# Substitutions in a nanobody against Enterococcus adenylate kinase

Target, adenylate kinase from Enterococcus (possibly a single domain): MRRNTKKAKFFIALVKKYQMSPFYSFEILKEIYLYKVTDREISGLLNALKNDELLETNQKRITRSGRVQYIWKLTEKGMIEYHRLMEL

Starting nanobody, numbered sequentially along the chain: QVQLVESGGGLVQAGDSLRLSCAASGLTYSDYAMGWFRQAPGREREFVASISWSGNTIYGTDSVKGRFAISRDNAKNTMYLQMNSLKPEDTAVYYCAAFVMLPDGGYEFYWGQGTQVTVSS

Computed backbone of the complex, before any changes:
Amino acid sequence: MRRNTKKAKFFIALVKKYQMSPFYSFEILKEIYLYKVTDREISGLLNALKNDELLETNQKRITRSGRVQYIWKLTEKGMIEYHRLMEL
Amino acid sequence: QVQLVESGGGLVQAGDSLRLSCAASGLTYSDYAMGWFRQAPGREREFVASISWSGNTIYGTDSVKGRFAISRDNAKNTMYLQMNSLKPEDTAVYYCAAFVMLPDGGYEFYWGQGTQVTVSS
């Protein structure tokens, strides 16, 4: 992916926070972009990264309030791309 | 001819430390990353840690974070995995890997033969 784009910066922040650990999209709002990014914008960035095969989502859960939360994880391709992006 | 040779595995007791080494030769890329994977009997291969040429790291599950430390010495083309506070669940064959993103968006992996780590309770 292109360096210094919103997508690239978002991806780098995700990998720095979660590495290879699974995470929920709800946690991203709370942890990284609470007041600068909408839920719709985060969903768009996650789906773009999924379409690039850098993230995957194979599982979901339903909260006590009935909301569906997808479980996201870095792929091996995503790991490789992170290392490429972090080089000069 | 790319070769990756692991060493430093063995039989230890829970709570012990081990340091794995992986010597690389034949790689023509100067920006390759390296990593450790492990596979226990009857389980799928699991990512442990990776390190870029410049030293940026990714670690696997929270269970290995804080106990394992990956490093590399580029002058020796050697990567290390320091494993502390070992547990029986760390028992596996540990594989060294080297990898690079290709210009066409693909990537290449090169694998070592593996070194056995066995942690007895």
């Amino acid at each position: 992916m292109r360096r210094n784009t919103k997508k690239a910066k978002f991806f780098i922040a995700l990998v720095k926070k979660y590495q290879m650990s699974p995470f929920y999209s709800f946690e991203i709002l709370k942890e990284i972009y609470l007041y600068k990014v909408t839920d719709r914008e985060i969903s768009g960035l996650l789906n773009a990264l999924k379409n690039d095969e850098l993230l995957e989502t194979n599982q979901k859960r339903i909260t006590r309030s009935g909301r569906v939360q997808y479980i996201w994880k870095l792929t091996e391709k995503g790991m490789i791309e992170y290392h490429r992006l972090m080089e000069l | 001819q790319v070769q990756l040779v692991e060493s430093g595995g063995g039989l230890v007791q829970a709570g012990d430390s081990l340091r794995l080494s992986c010597a690389a030769s034949g790689l023509t890329y100067s920006d390759y990353a390296m990593g450790w994977f492990r596979q226990a009997p009857g389980r799928e291969r699991e990512f442990v840690a990776s390190i870029s040429w410049s030293g940026n790291t990714i670690y696997g599950t929270d269970s290995v974070k804080g106990r394992f430390a990956i490093s590399r010495d580029n002058a020796k083309n050697t990567m290390y995995l320091q494993m502390n506070s070992l547990k029986p669940e760390d028992t596996a064959v540990y594989y060294c890997a080297a990898f690079v993103m290709l210009p066409d968006g693909g990537y290449e992996f090169y694998w070592g033969q593996g070194t056995q780590v066995t942690v007895s309770s």

All the complexes here are predicted, and every effect on binding is inferred from them rather than measured.

1. The first mutant is T57V/Y107F. In the starting design, our initial incumbent, T57 in CDR2 grazes target Q19 and Y107 in CDR3 lies against target K77 and I80. The pair is predicted to weaken binding, and the complex cannot be placed with confidence. Each substitution removes a hydroxyl, but neither hydroxyl had a hydrogen bond to the target, so the contacts offer no explanation.

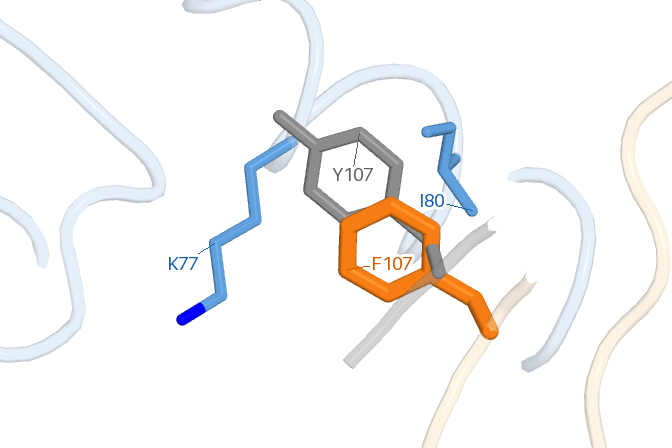
Y107F beside target K77 and I80, with the old side chain gray, the new one orange and target residues blue. Throughout, dashed lines are the polar contacts of just the one model drawn; the description keeps to bonds found in a majority of the models.

2. I58R/F99Y changes two hydrophobic contacts: I58 in CDR2 sits against target V15, Q19, M79, Y82 and H83, and F99 in CDR3 covers target M79, I80 and H83. Predicted affinity falls sharply, with no reliable binding mode. Burying a charge or a hydroxyl against this largely nonpolar surface is probably costly, though either substitution could be responsible.

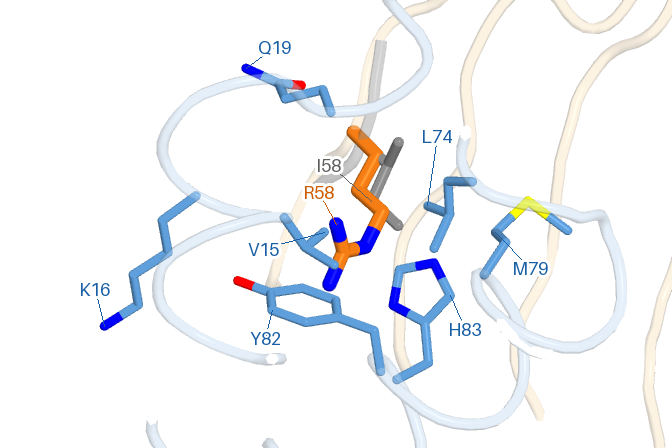
I58R, overlaid on the incumbent's pose, with target V15, Q19, M79, Y82 and H83.

3. In T57S/M101L, the threonine at the edge of target Q19 loses its methyl, and the CDR3 methionine lying along target I80, E81 and R84 becomes leucine. The mutant comes out far behind in the prediction, its orientation uncertain. The contacts do not explain why such conservative changes cost so much.

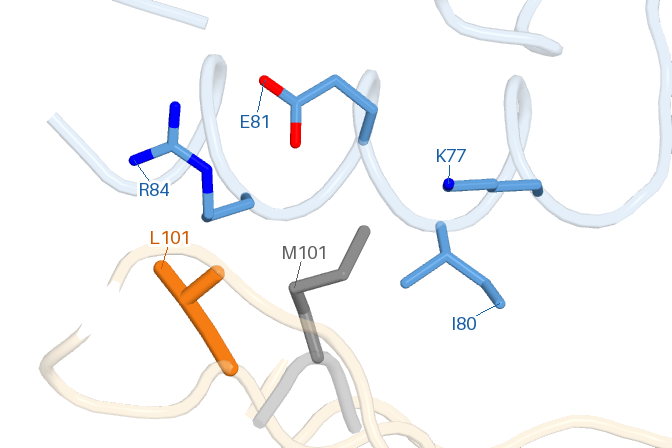
M101L near target K77, I80, E81 and R84.

4. A33I/I58V enlarges the CDR1 alanine that touches target H83 and trims the isoleucine spanning target V15, Q19, M79, Y82 and H83. Predicted binding is stronger, and this becomes the incumbent. I33 still meets H83, while V58 gives up only V15. Binder Y59 gains a backbone-to-backbone hydrogen bond with target M20, binder S50 shifts its packing from H83 to M79, and binder S54 loses its backbone bond to target E87. Redistributing the bulk may let CDR2 settle differently, but the two contributions cannot be separated.

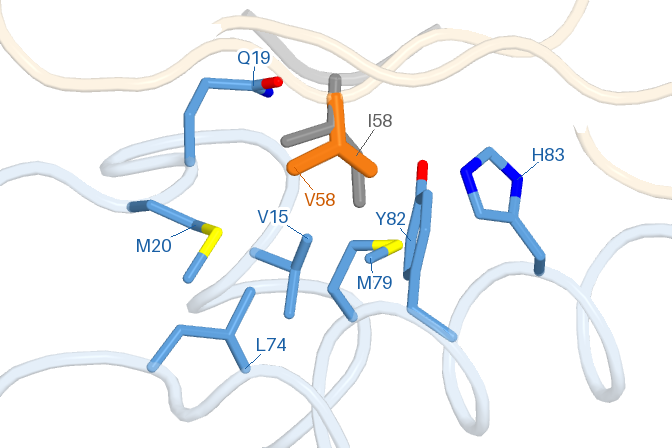
I58V among target V15, Q19, M20, M79, Y82 and H83.

5. Next is S50H/Y59V, both in CDR2. S50 rests on target M79 and hydrogen-bonds to H83; Y59 uses its backbone to bond with target Q19 and M20. The predicted effect is strongly negative, and no convincing complex forms. Valine retains those backbone groups, so my suspicion falls on histidine crowding the space that serine occupied.

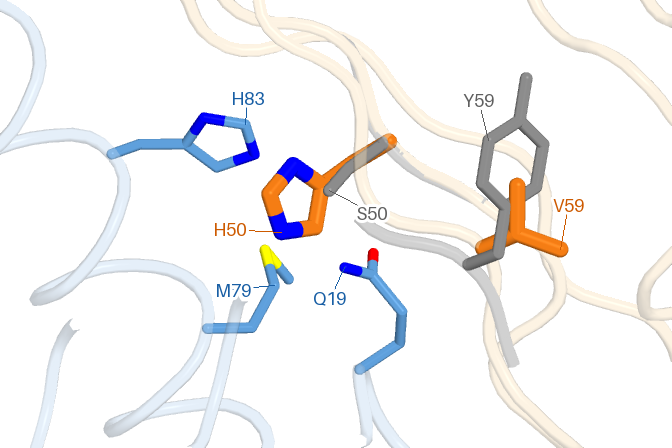
S50H/Y59V, overlaid on the incumbent's pose, with target Q19, M79 and H83.

6. S52E/W53F alters the CDR2 segment facing target E87. S52 hydrogen-bonds to that glutamate and touches target H83, while W53 leans on E87. Predicted binding is much weaker, and the pose is unresolved. Replacing a hydrogen-bond donor with a carboxylate beside another carboxylate is the likely problem, although losing the indole may contribute.

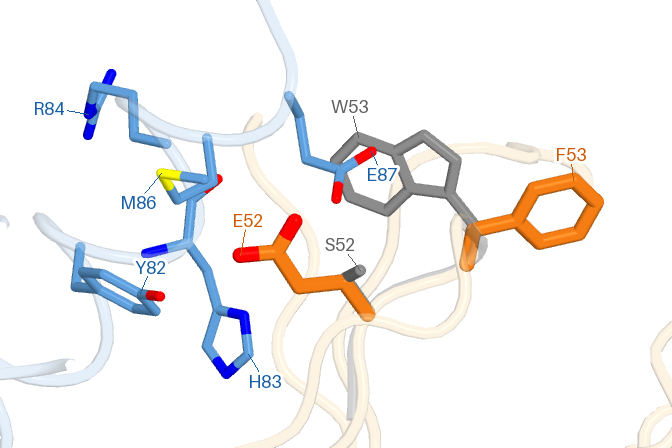
S52E/W53F, overlaid on the incumbent's pose, with target H83, R84, M86 and E87.

7. S54A/Y107N replaces a CDR2 serine bonded to target E87 and the tyrosine that now lies across target I80 and R84, hydrogen-bonding to the I80 backbone. Predicted affinity drops steeply, leaving no dependable structure. Alanine has no hydroxyl for E87 and asparagine has no ring to cover I80, so both losses could matter.

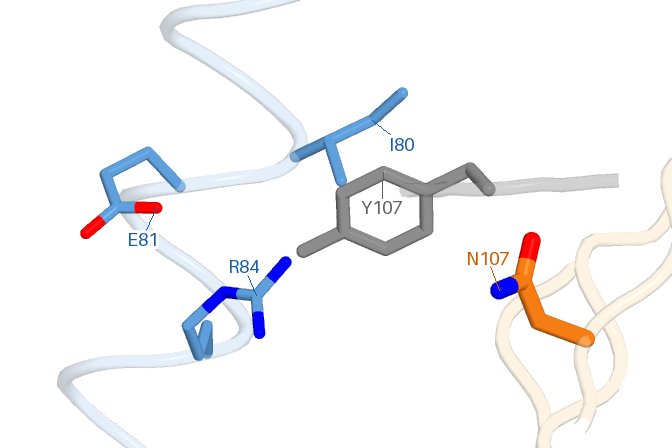
Y107N, overlaid on the incumbent's pose, with target I80, E81 and R84.

8. V58L/M101L puts leucine in place of the valine against target Q19, M79, Y82 and H83, and of the methionine against target R84. Predicted binding is essentially unchanged, so the incumbent stays. L58 additionally reaches target V15 and M20, while L101 only brushes I80 and R84, and these changes may offset each other. Since M101L is tolerated here, T57S looks the likelier cause in mutant 3, though the background differs.

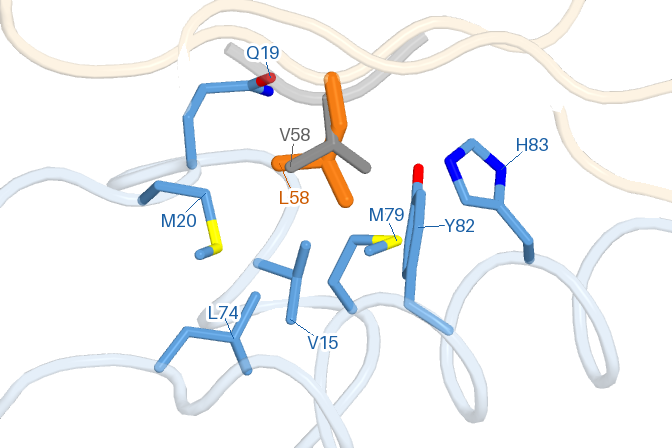
V58L among target V15, Q19, M20, M79, Y82 and H83.

9. S50D/S54N exchanges two serines, the first contacting target M79 and H83, the second bonded to target E87. This is predicted to weaken binding greatly, and the nanobody finds no clear placement. Aspartate would probably bury a charge next to M79, and asparagine may not reproduce the short serine's bonding geometry.

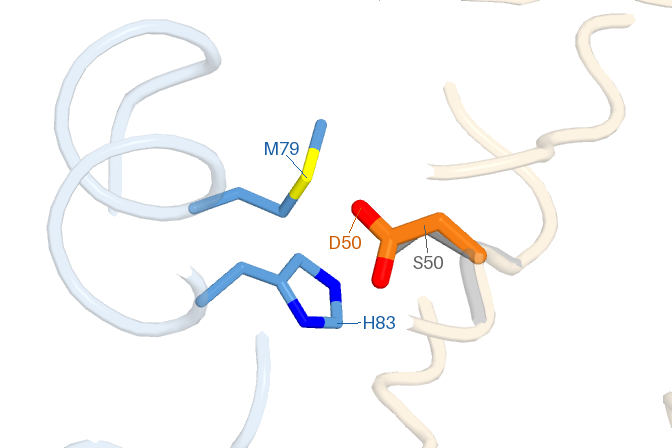
S50D, overlaid on the incumbent's pose, with target M79 and H83.

10. Y59S/Y107W changes the tyrosine whose backbone bonds to target Q19 and M20, along with the one covering target I80 and R84. The mutant comes out about level in the prediction and is not kept. S59 preserves both backbone bonds, suggesting that the ring there is dispensable. W107 still covers I80 and R84 without the hydrogen bond, so a large aromatic face may suffice. Binder V58 loses touch with Q19.

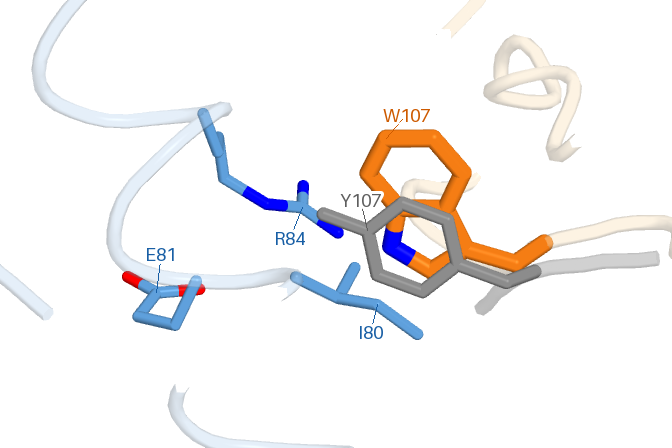
Y107W beside target I80, E81 and R84.

11. N56H/V58I swaps the CDR2 asparagine resting on target M86 and restores isoleucine where valine meets target Q19, M79, Y82 and H83. The predicted effect is negative. H56 still touches M86, I58 regains target V15, and binder S50 packs against H83 again. More contact evidently need not help; this may partly undo mutant 4, or histidine may suit the loop poorly.

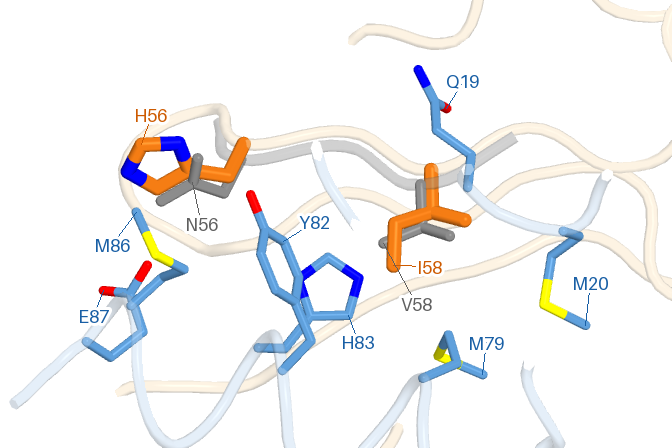
N56H/V58I with target Q19, M20, M79, Y82, H83 and M86.

12. In I33H/S52A, both original residues touch target H83, and S52 also bonds to target E87. The mutant lands far behind in the prediction, without a trustworthy pose. Alanine deletes the hydroxyl available to E87, while a polar ring at binder position 33 may fit H83 less well than an aliphatic side chain.

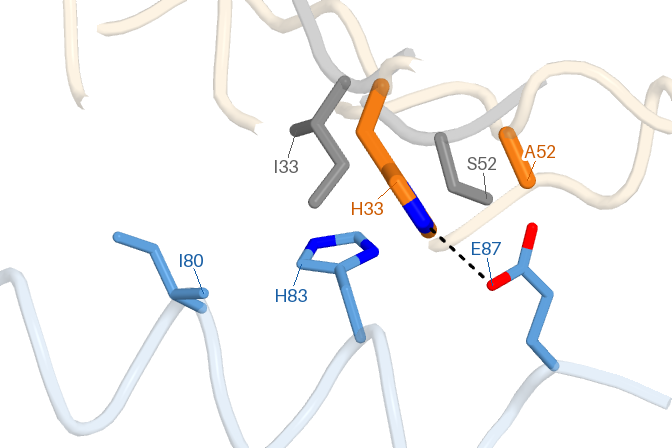
I33H/S52A near target I80, H83 and E87.

13. S50I/T57N replaces the serine at target M79 and H83 and the threonine that now skims target Q19, Y82 and H83. Predicted affinity falls a long way, and the docking is uncertain. Aromatic, acidic and aliphatic replacements of S50 have all accompanied large losses, suggesting a need for a small hydroxyl. Every T57 mutant has also lost ground, however, perhaps because that threonine supports the shape of CDR2.

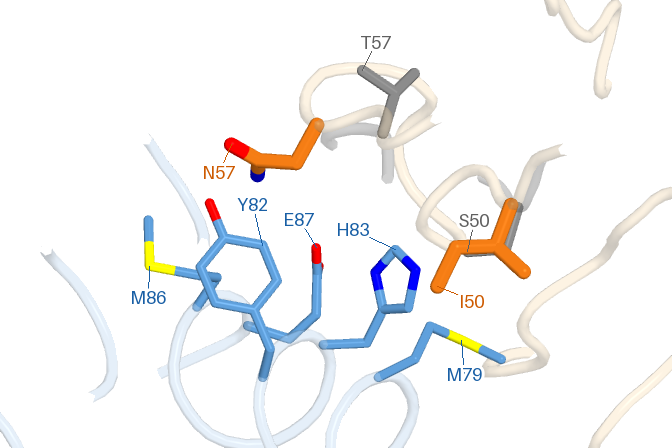
S50I/T57N, overlaid on the incumbent's pose, with target M79, Y82 and H83.

14. S52I/G105S changes the serine between target H83 and E87, plus a CDR3 glycine with no persistent target contact. Predicted binding is far weaker, with no well-defined complex. Isoleucine cannot donate a side-chain hydrogen bond to E87, although losing glycine could also restrict the CDR3 backbone.

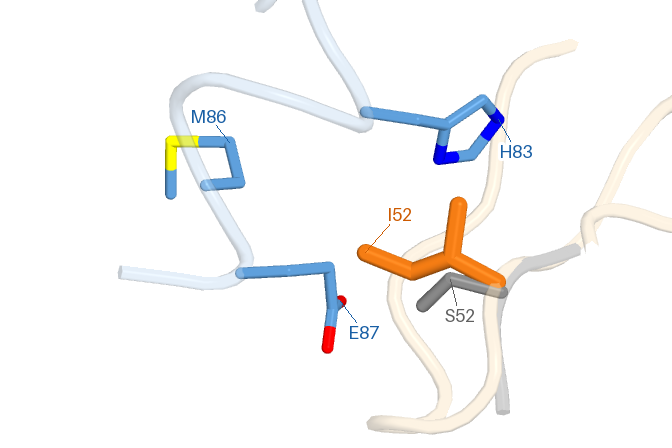
S52I, overlaid on the incumbent's pose, with target H83, M86 and E87.

15. W53R/S54H replaces the tryptophan lying on target E87 and the serine bonded to it. The predicted effect is large and negative, and the binding mode is left in doubt. Arginine might seem a natural partner for glutamate, but E87 appears to favor closely positioned donors, an arrangement that either substitution could disturb.

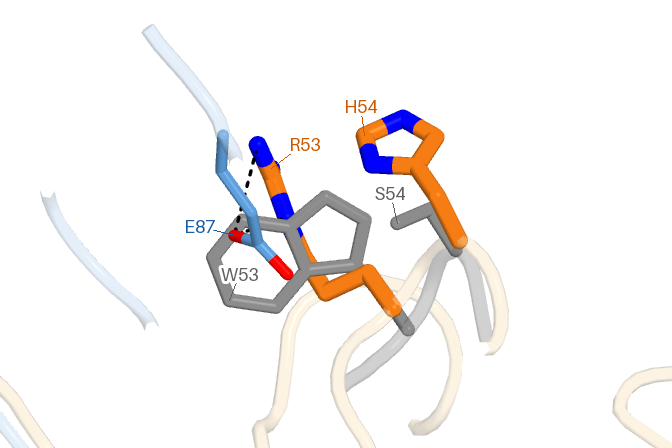
W53R/S54H beside target E87.

16. N56P/F109L substitutes the asparagine on target M86 and the CDR3 phenylalanine on target I80. Predicted affinity rises substantially, making this the new incumbent. P56 keeps the M86 contact, whereas L109 has no lasting contact with the target. The backbones of binder W53 and S54 now bond to target E87, binder S50 regains packing on target H83, and framework F37 leaves target E76. Proline plausibly holds the CDR2 turn with its amides facing E87, though F109L may share the credit.

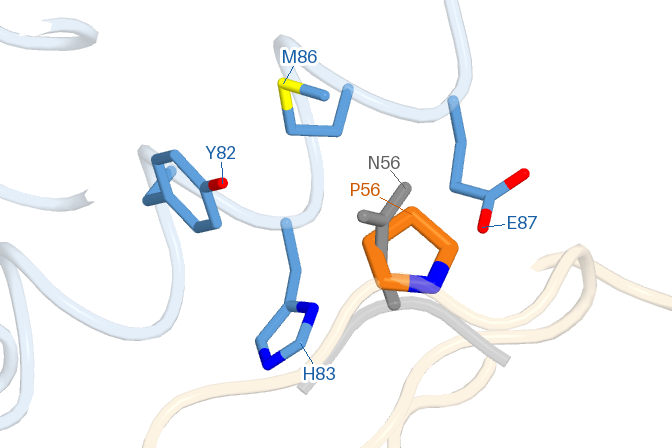
N56P near target Y82, H83, M86 and E87.

17. V58W/F99Y enlarges the valine against target Q19, M79, Y82 and H83, and adds a hydroxyl to the phenylalanine now on target E76, M79 and I80. The pair is predicted to weaken binding severely, and no credible pose emerges. Tryptophan may overfill a site that accepts valine, leucine and isoleucine. But F99Y was also in mutant 2 and could account for both results.

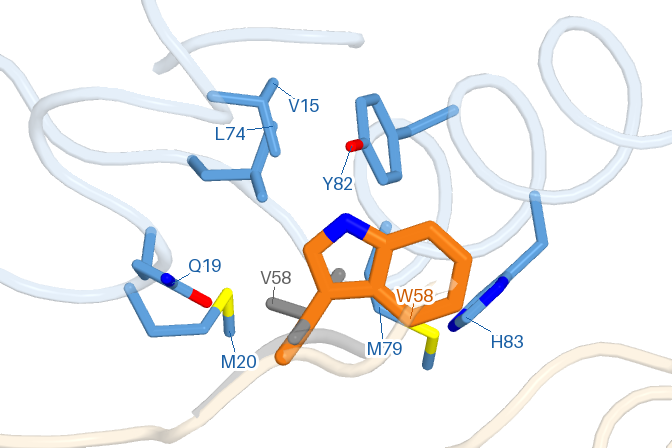
V58W, overlaid on the incumbent's pose, with target V15, Q19, M20, M79, Y82 and H83.

18. D31R/V100I alters a CDR1 aspartate and a CDR3 valine, neither in steady contact with the target. The mutant comes out ahead in the prediction and takes over as incumbent. The new residues also stay clear of the target, but binder W53 gains packing and a further hydrogen bond with target E87. The effect is presumably indirect, through loop positioning or charge, and cannot be assigned to either substitution.

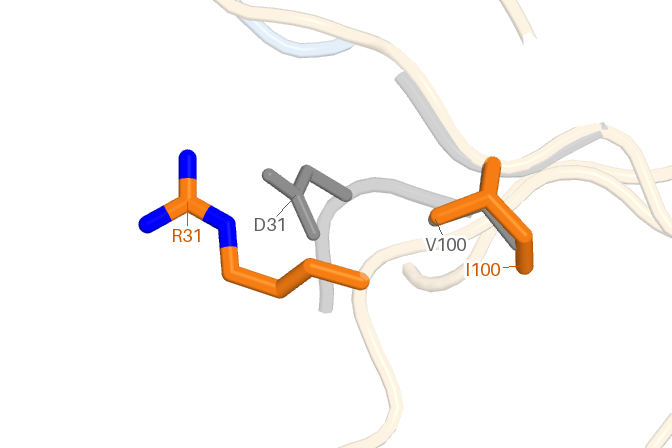
D31R/V100I, with no target residue near enough to be drawn.

19. I51Y/S52R replaces a CDR2 isoleucine that just reaches target H83 and the serine now bonded to both H83 and target E87. Predicted binding is much weaker, with no secure placement, and the incumbent stands. Arginine is probably too long for this spot despite its complementary charge, and tyrosine may disrupt the nanobody's own packing.

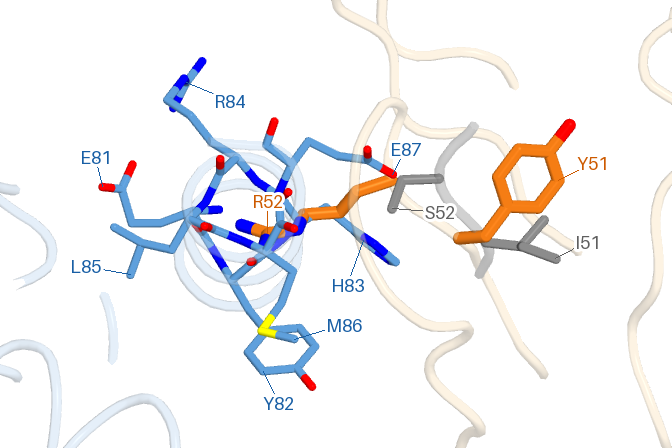
I51Y/S52R, overlaid on the incumbent's pose, with target Y82, H83, R84, M86 and E87.

The best design is mutant 18, carrying D31R/A33I/N56P/I58V/V100I/F109L. It has a confidently modelled interface and is predicted to bind far more strongly than the start.

Final sequence: QVQLVESGGGLVQAGDSLRLSCAASGLTYSRYIMGWFRQAPGREREFVASISWSGPTVYGTDSVKGRFAISRDNAKNTMYLQMNSLKPEDTAVYYCAAFIMLPDGGYELYWGQGTQVTVSS

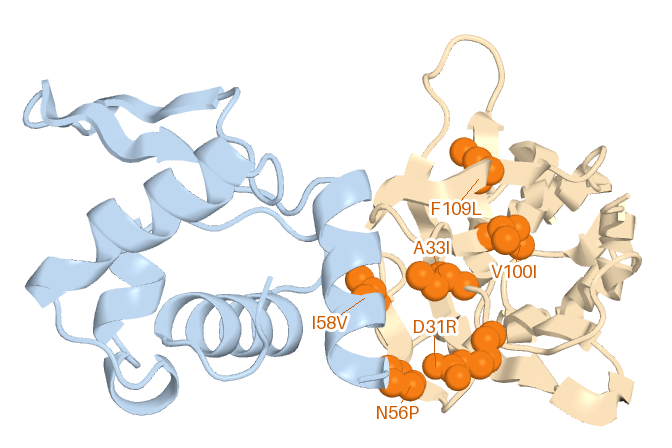
The final complex, with the target pale blue, the nanobody pale orange and the substituted side chains as orange spheres.

Against this target, the predictions favor small hydrogen-bonding side chains aimed at the helix bearing H83 and E87. Binder S50 and S52 bond to H83, while S52, W53 and S54 engage E87, the latter two also through their backbones. Every mutant that replaced one of these residues fell far behind, albeit always with a second substitution. Proline at binder position 56, against target M86, belongs to the pair with the largest predicted gain.

Around this polar center, the predictions favor well-fitted hydrophobic cover: binder I33 on target I80 and H83, a modest aliphatic residue at 58 against target M79 and Y82, F47 on target M20 and M79, and F99 on target M79 and I80. Binder position 107 suits tyrosine or tryptophan over target I80, and 101 accepts methionine or leucine near target R84. The target loop from Q19 to S21 is held by the backbone of binder residue 59 and by framework D62.

The predictions argue against bulk or charge at binder positions 50, 52 and 58, and against removing the hydroxyls that face E87. They also counsel caution with T57 and F99, whose replacements always accompanied losses. Extra contact alone brings no dependable predicted gain, whereas the two later improvements both coincide with more hydrogen bonding between CDR2 and target E87.